Editing a minibinder against a Flavobacterium NlpE-like protein

Target, an NlpE-like protein from Flavobacterium: MKIFYFFTFFFFTIVGFSQEYVGQYSKKKIAKNGELFEFSLTLNNDNSYTIEIHRNLNQCNSVDEFFRGKGKWQKENKKIRFFPDLSNEKNEIDLSGATARFDSKNKKVLVFFNLISSWDLSVGMQKID

Starting binder: SSDSEDEAEDEEDAREMIERVRGKGLSSDELEYILEFQESDPEDDLTQVEKKFIKALRALIAQ

Predicted structure:
Amino acid sequence: MKIFYFFTFFFFTIVGFSQEYVGQYSKKKIAKNGELFEFSLTLNNDNSYTIEIHRNLNQCNSVDEFFRGKGKWQKENKKIRFFPDLSNEKNEIDLSGATARFDSKNKKVLVFFNLISSWDLSVGMQKID
Amino acid sequence: SSDSEDEAEDEEDAREMIERVRGKGLSSDELEYILEFQESDPEDDLTQVEKKFIKALRALIAQ
Repeated sequence: MKIFYFFTFFFFTIVGFSQEYVGQYSKKKIAKNGELFEFSLTLNNDNSYTIEIHRNLNQCNSVDEFFRGKGKWQKENKKIRFFPDLSNEKNEIDLSGATARFDSKNKKVLVFFNLISSWDLSVGMQKID
Repeated sequence: SSDSEDEAEDEEDAREMIERVRGKGLSSDELEYILEFQESDPEDDLTQVEKKFIKALRALIAQ
């Protein structure tokens, strides 16, 4: 009983340090070939995350693809690290090894260092209040 | 933090990204796609890390 309360108190302290990252982030890019990419990241105060990438192929029949991922995030030093809940579903985003941090000059931009097998990207995502 | 500390942090992060890209053994076509994607933002919207990563990608492709 007493050990249980001790661990609960310690857990709440750790979550308190992470609140600066909690929020929603987005980025829209238009590639040279006219493809539209929309990135959306949500960081929750229970340390869960969701990410969505919407890709519009901008062809004659305008094909939309949606990629999704979820899991947990934790602050580690000056960065956050992602721990995905992999379900092996179609169009799943695997953020294993991915990290992010606020831009040193603009704390409303989260610079994302992503390791998707076909997308090794550095993307600055704007925080939405 | 100072401008020199920010520069060092940005350079380290860009180096880590390019080393991961180099380790993937990507084809020239794959590298060109990544570069085009990274360059799709206006220069004024790019962070210094992104600019350093773009520069490193160009150098890697030129090899």

All structures and outcomes here are computer predictions, not measurements.

1. Q: In the binder's first helix, Asp3 pairs with the target's Lys105, Asp6 rests on its Ser104, and Asp13 forms salt bridges with its Lys79 and Arg101. What does D3V/D6S/D13Y do? A: It gives a poorer predicted binder. Tyr13 lies against the target's Lys79, Arg101 and Val111 and hydrogen-bonds to Thr99, but all three salt bridges are gone. This basic patch probably prefers acidic partners.

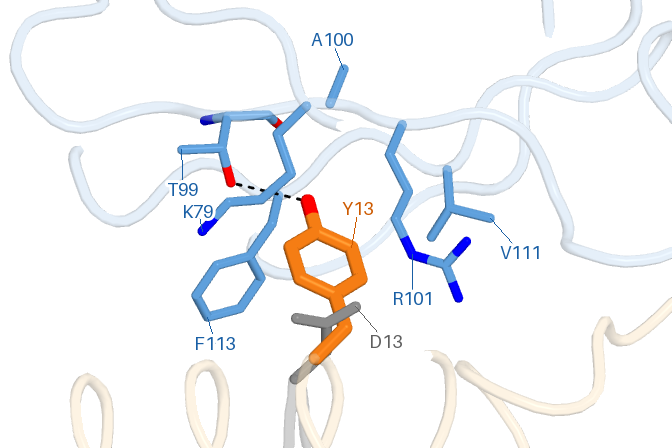
D13Y near the target's Lys79, Thr99 and Arg101, with the old side chain gray, the new one orange and target residues blue. Throughout, dashed lines are the polar contacts of just the one model drawn; the text follows the consensus of the predictions, so the two can differ.

2. Q: Binder Lys24 pairs with the target's Asp120, Glu36 touches its Lys32, and Glu50 hydrogen-bonds to its Gly124 backbone. How does K24V/E36R/E50D fare? A: This variant is a poorer predicted binder than the starting sequence. Val24 and Arg36 find no lasting partner, and the shorter Asp50 bonds to the target's Ser122 instead. Both the lost charge pair and the reduced reach may matter.

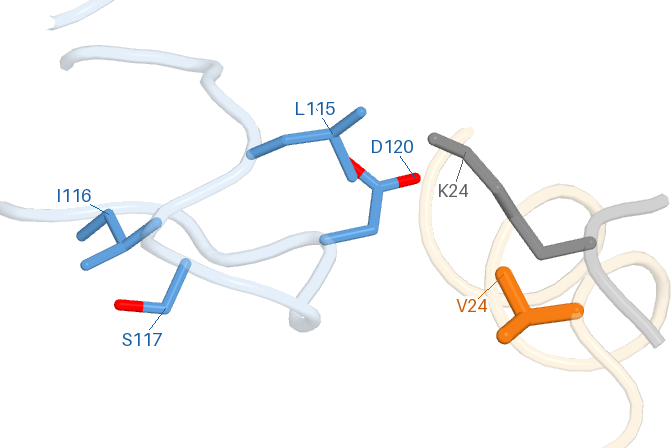
K24V beside the target's Ser117 and Asp120.

3. Q: Binder Met17 sits on the target's Phe113 and Leu121, Ser40 bonds to its Lys29, Thr47 meets its Asp103 and Val111, and Gln48 has no regular contact. What comes of M17L/S40G/T47P/Q48P? A: The result is a better predicted binder and becomes the parent sequence. Leu17 keeps the Phe113 contact, Pro47 keeps threonine's partners, and Pro48 reaches the target's Lys105. Binder Tyr33 now engages the target's Glu35 and Arg55. The prolines may stiffen the start of the third helix, though no single edit can be credited.

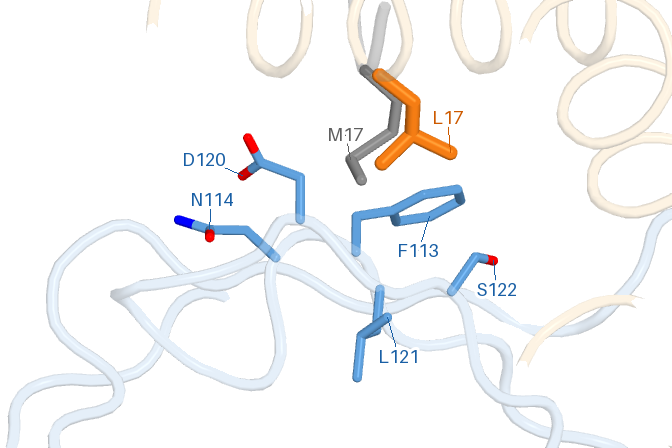
M17L with the target's Phe113 and Leu121.

4. Q: Binder Tyr33 bonds to the target's Glu35 and Arg55, Glu39 pairs with its Lys32, Glu50 bonds to its Gly124, and Phe53 grazes its Ser122. What happens with Y33R/E39I/E50R/F53L? A: The variant is a much poorer predicted binder. Arg33 and Ile39 hardly reach the target, while Arg50 loses the backbone bond and sits near the target's Lys29. Lost hydrogen bonds and charge repulsion plausibly add up.

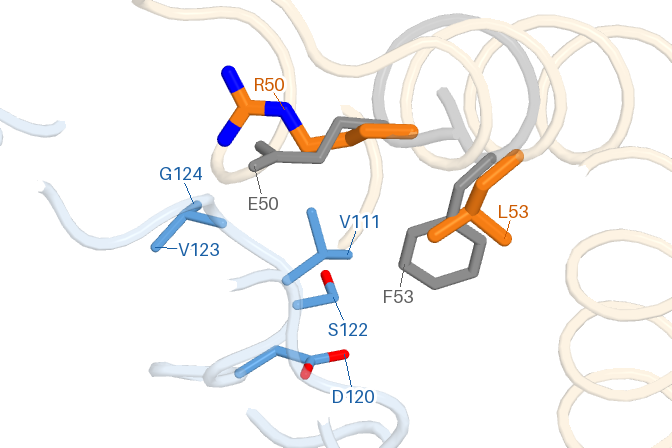
E50R and F53L near the target's Ser122, Val123 and Gly124.

5. Q: Binder Asp13 bridges the target's Lys79 and Arg101, Tyr33 lies on its Glu35 and Trp119, and Glu36 shares a backbone hydrogen bond with its Lys32. What is the effect of D13N/Y33M/E36R? A: A far poorer predicted binder results. The binder shifts, taking Met33 to the target's Val111 and Val123 and Arg36 to its Asp103. Asn13 holds nothing, which suggests that aspartate's shape is insufficient without its charge.

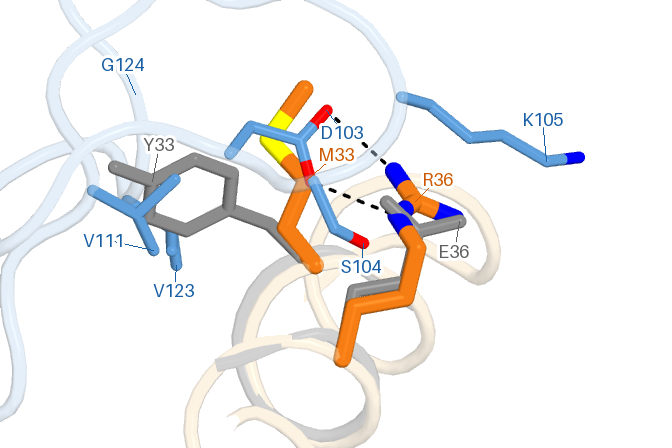
Y33M and E36R near the target's Asp103, Val111 and Val123, with the old binder overlaid on the new pose.

6. Q: Binder Ser4 has no stable partner, Asp6 rests on the target's Ser104, and Lys24 holds its Asp120 and Ser117 backbone. How does S4E/D6A/K24R compare? A: Predicted binding is about the same, so the parent sequence stays. Glu4 remains free and Ala6 only brushes Ser104. Arg24 keeps the salt bridge and bonds to the target's Ser118 backbone, so either positive side chain seems to serve.

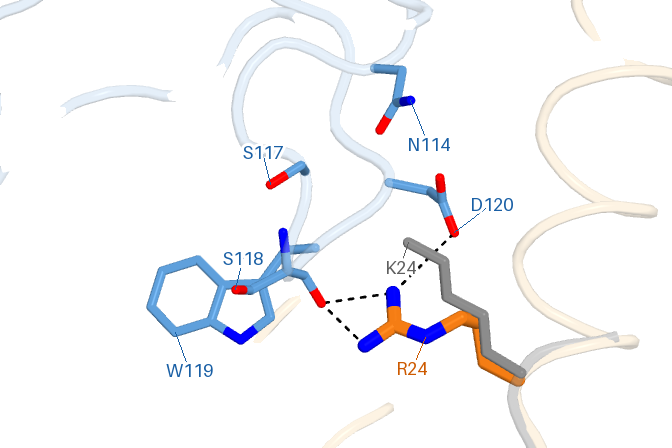
K24R with the target's Ser117, Ser118 and Asp120.

7. Q: Binder Leu17 covers the target's Phe113, Val21 touches its Asp120, and Glu36 lies along its Lys32. Where does L17A/V21K/E36W lead? A: It makes a much poorer predicted binder. Trp36 keeps the backbone bond, and Lys21 pairs with Asp120, but binder Lys24 loses that same salt bridge. Ala17 no longer reaches Phe113. The likely cost is hydrophobic packing, with one charge pair merely replacing another.

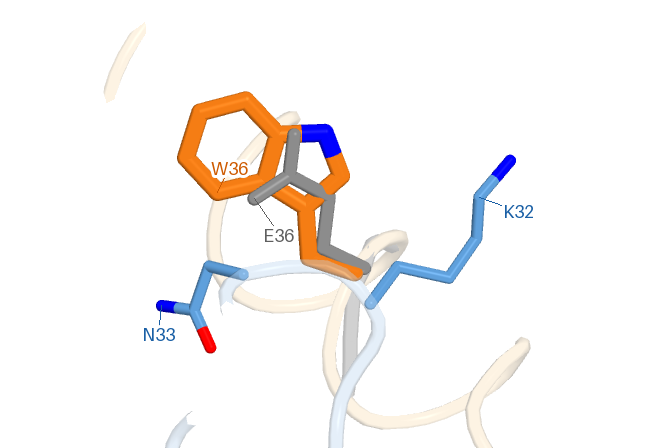
E36W beside the target's Lys32 and Asn33.

8. Q: Binder Asp6, Arg20 and Glu36 touch the target's Ser104, Asp120 and Lys32, respectively. What does D6A/R20F/E36N bring? A: It is neither a better nor a poorer predicted binder to any clear degree, and is not kept. Phe20 makes no lasting contact, while Asn36 preserves the backbone bond and also touches the target's Asn33. None of the three original side chains appears essential.

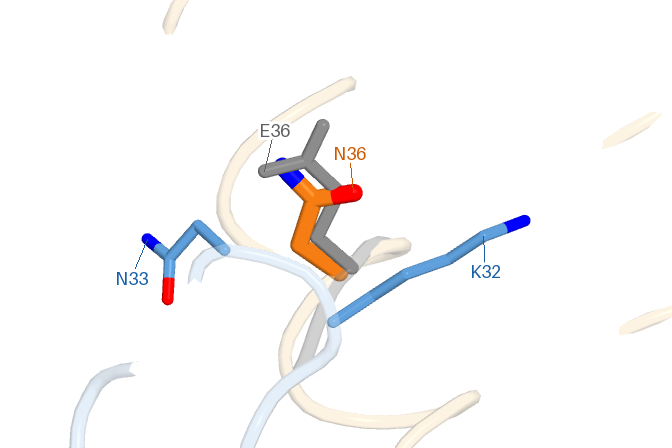
E36N beside the target's Lys32 and Asn33.

9. Q: Binder Asp13 pairs with the target's Lys79 and Arg101, Arg20 and Lys24 meet its Asp120, and Pro47 sits on its Asp103 and Val111. How does D13W/R20A/K24D/P47K perform? A: Against the parent sequence, it is a far poorer predicted binder. Trp13 retains only the Phe113 contact, Ala20 and Asp24 leave Asp120, and Lys47 moves to the target's Val109. Losing salt bridges at two separate sites is a probable cause.

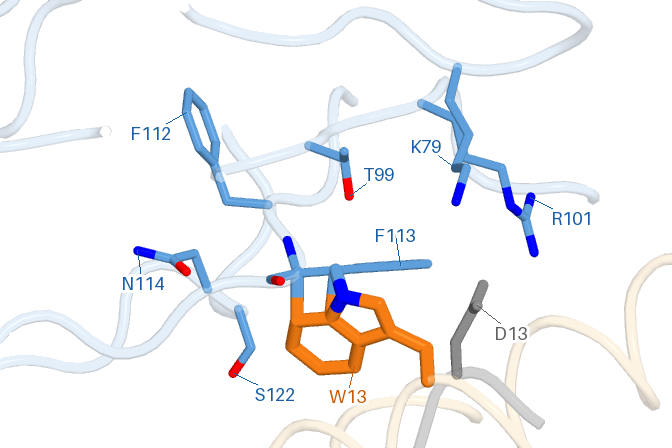
D13W among the target's Lys79, Arg101 and Phe113.

10. Q: Binder Phe37 nestles among the target's Lys29, Phe37, Phe39, Leu121 and Val123. Binder Glu39 pairs with the target's Lys32, Gly40 skims its residues 29 to 32, and Glu50 bonds to its Gly124. What follows from F37K/E39Y/G40E/E50R? A: This is a much poorer predicted binder. The pose changes, and although Glu40 pairs with Lys29, Tyr39 and Arg50 lose the old polar links. Lys37 abandons the hydrophobic cluster, which probably suits an aromatic ring far better than a charge.

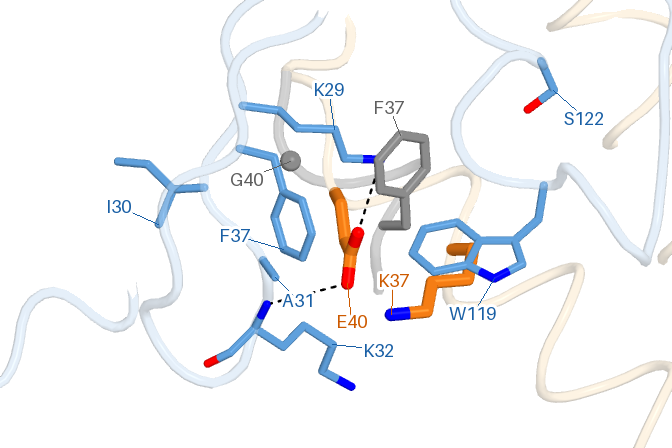
F37K and G40E near the target's Lys29, Ala31, Lys32 and Phe37.

11. Q: Binder Leu17 meets the target's Phe113, Leu26 has no settled contact, Glu36 adjoins its Lys32, and Pro47 meets its Asp103 and Val111. What about L17I/L26E/E36D/P47K? A: The edits yield a far poorer predicted binder. Ile17 and Asp36 keep their contacts, but Glu26 brings negative charge close to the target's Asp120, and Lys47 trades Val111 for Val109. Repulsion and the missing proline are both plausible causes.

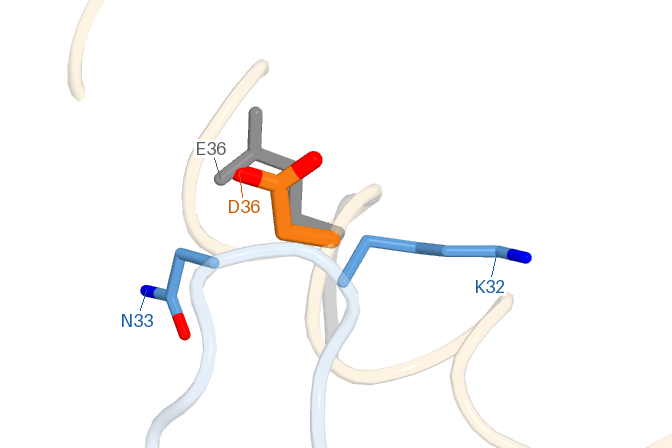
E36D beside the target's Lys32 and Asn33.

12. Q: Binder Asp6, Val21 and Glu36 touch the target's Ser104, Asp120 and Lys32, and Gln38 hydrogen-bonds to its Ser122 backbone. What does D6A/V21D/E36D/Q38L produce? A: It is a much poorer predicted binder, and its placement is too uncertain to read contacts from. On chemical grounds, Asp21 could repel Asp120, and a leucine side chain cannot make glutamine's hydrogen bond.

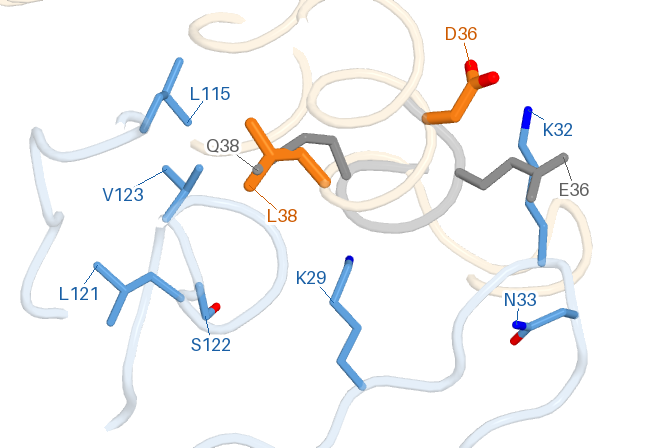
Q38L and E36D with the target's Lys32, Leu121 and Ser122.

13. Q: Binder Asp6 rests on the target's Ser104, Lys24 pairs with its Asp120, Phe53 grazes its Asp120 and Ser122, and Ala59 is free. How does D6A/K24R/F53Y/A59E turn out? A: As a predicted binder it is roughly level with the parent sequence, which is retained. Arg24 keeps the salt bridge and bonds to the target's Ser117 and Ser118 backbones, and Tyr53 bonds to its Asp120 backbone. The extra hydrogen bonds bring no evident gain.

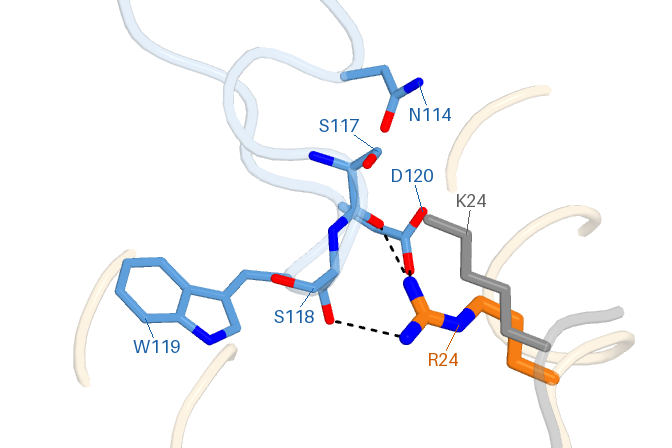
K24R with the target's Ser117, Ser118 and Asp120.

14. Q: Binder Glu9 forms a salt bridge with the target's Arg101, while Leu26 and Glu32 have no regular partners. What does E9R/L26Y/E32Q change? A: This variant is a better predicted binder and takes over as the parent sequence. Tyr26 lies against the target's Asp120, bonding to both its side chain and its backbone. That may outweigh placing Arg9 near the target's positive Lys78 and Arg101, though the edits are not tested apart. Gln32 stays free.

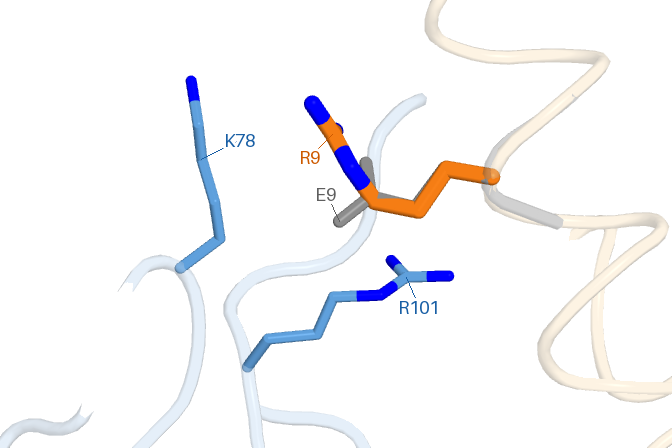
E9R near the target's Lys78 and Arg101.

15. Q: Binder Tyr26 bonds to the target's Asp120, Tyr33 to its Glu35 and Arg55, and Glu50 to its Gly124, while Glu39 touches its Lys32. What results from Y26H/Y33T/E39R/E50K? A: A far poorer predicted binder emerges, in a shifted pose. His26, Thr33 and Arg39 have no lasting contacts, and Lys50 only touches the target's Ser122. Removing several hydrogen-bonding anchors together likely unseats the binder.

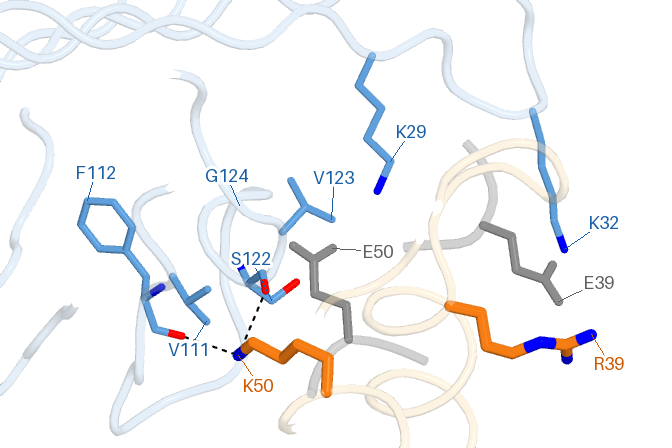
E50K and E39R near the target's Lys29, Lys32, Ser122 and Gly124.

16. Q: Binder Gly40 skims the target's residues 29 to 32, Pro47 sits on its Asp103 and Val111, and Pro48 on its Lys105. How does G40W/P47N/P48R do? A: It is a much poorer predicted binder. Trp40 gains bonds to the target's Ile30 and Ala31 backbones, but binder Tyr33 loses its bond to Arg55. Asn47 makes only faint contact, and Arg48 faces the like-charged Lys105. Added bulk, repulsion and lost rigidity could each contribute.

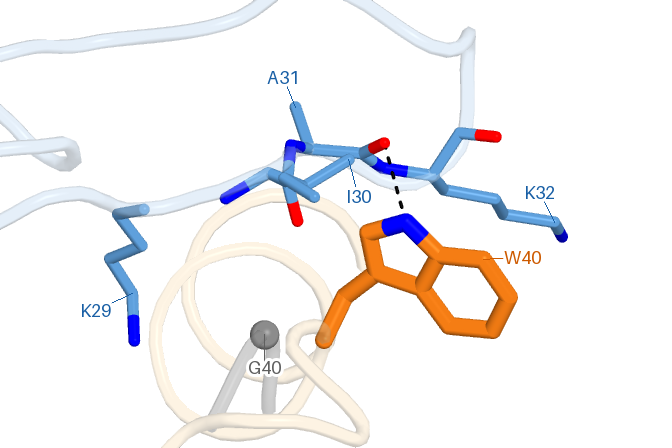
G40W against the target's Lys29, Ile30, Ala31 and Lys32.

17. Q: Binder Asp13 pairs with the target's Lys79 and Arg101, Leu46 has no steady partner, and Glu50 bonds to its Gly124. What is the outcome of D13Y/L46M/E50V? A: The variant is a far poorer predicted binder, and its pose moves. Tyr13 lies on the target's Arg101 and Val111, Val50 just brushes Val111, and Met46 is free. Nonpolar contact seems unable to replace the two acids' polar links.

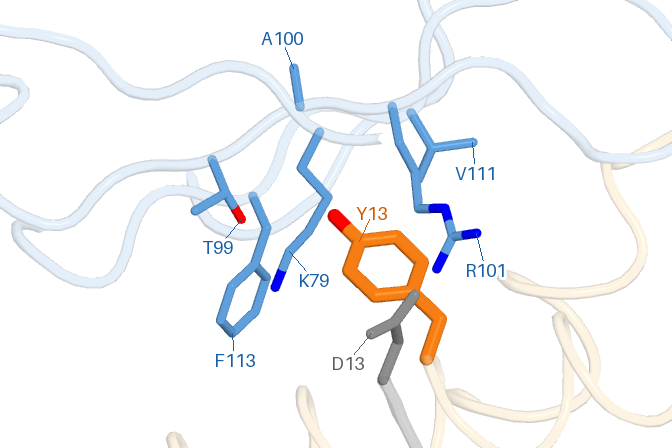
D13Y near the target's Lys79, Arg101 and Val111.

The best design is variant 14, which carries M17L/S40G/T47P/Q48P and E9R/L26Y/E32Q. It is a far better predicted binder than the start, with a confidently modelled interface.

Final binder: SSDSEDEARDEEDARELIERVRGKGYSSDELQYILEFQEGDPEDDLPPVEKKFIKALRALIAQ

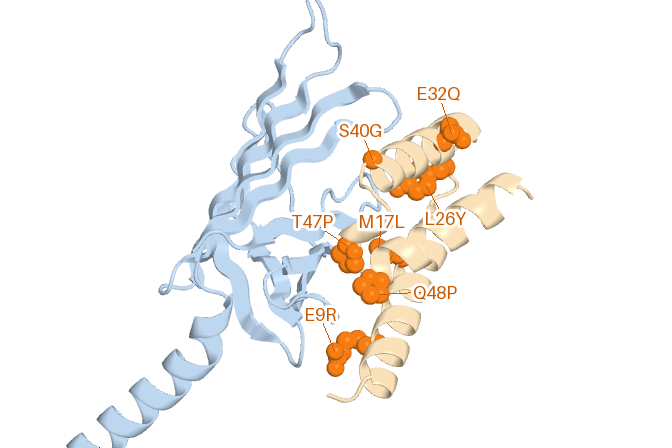
The final complex, with the target pale blue, the binder pale orange and side chains that differ from the start as orange spheres.

Because edits always come in groups, each position's role is an inference. The predictions favor acids facing the target's basic residues: binder Asp10 and Asp13 at Arg101 and Lys79, and Asp41 at Lys27 and Lys29. Around the target's Asp120, they favor lysine or arginine at binder position 24 and tyrosine at 26.

For packing, they favor binder Phe37 in the target's hydrophobic cluster, a sizeable nonpolar residue at 17 on the target's Phe113, and prolines at 47 and 48. Binder Tyr33, Gln38 and Glu50 supply hydrogen bonds to the target's Glu35 and Arg55, Ser122 backbone and Gly124 backbone, respectively. Binder positions 6 and 20 look forgiving.

The predictions argue against replacing binder Asp13, Tyr33, Phe37 or Glu50, putting acids near the target's Asp120, or placing bulk at binder position 40, even where such edits create new contacts.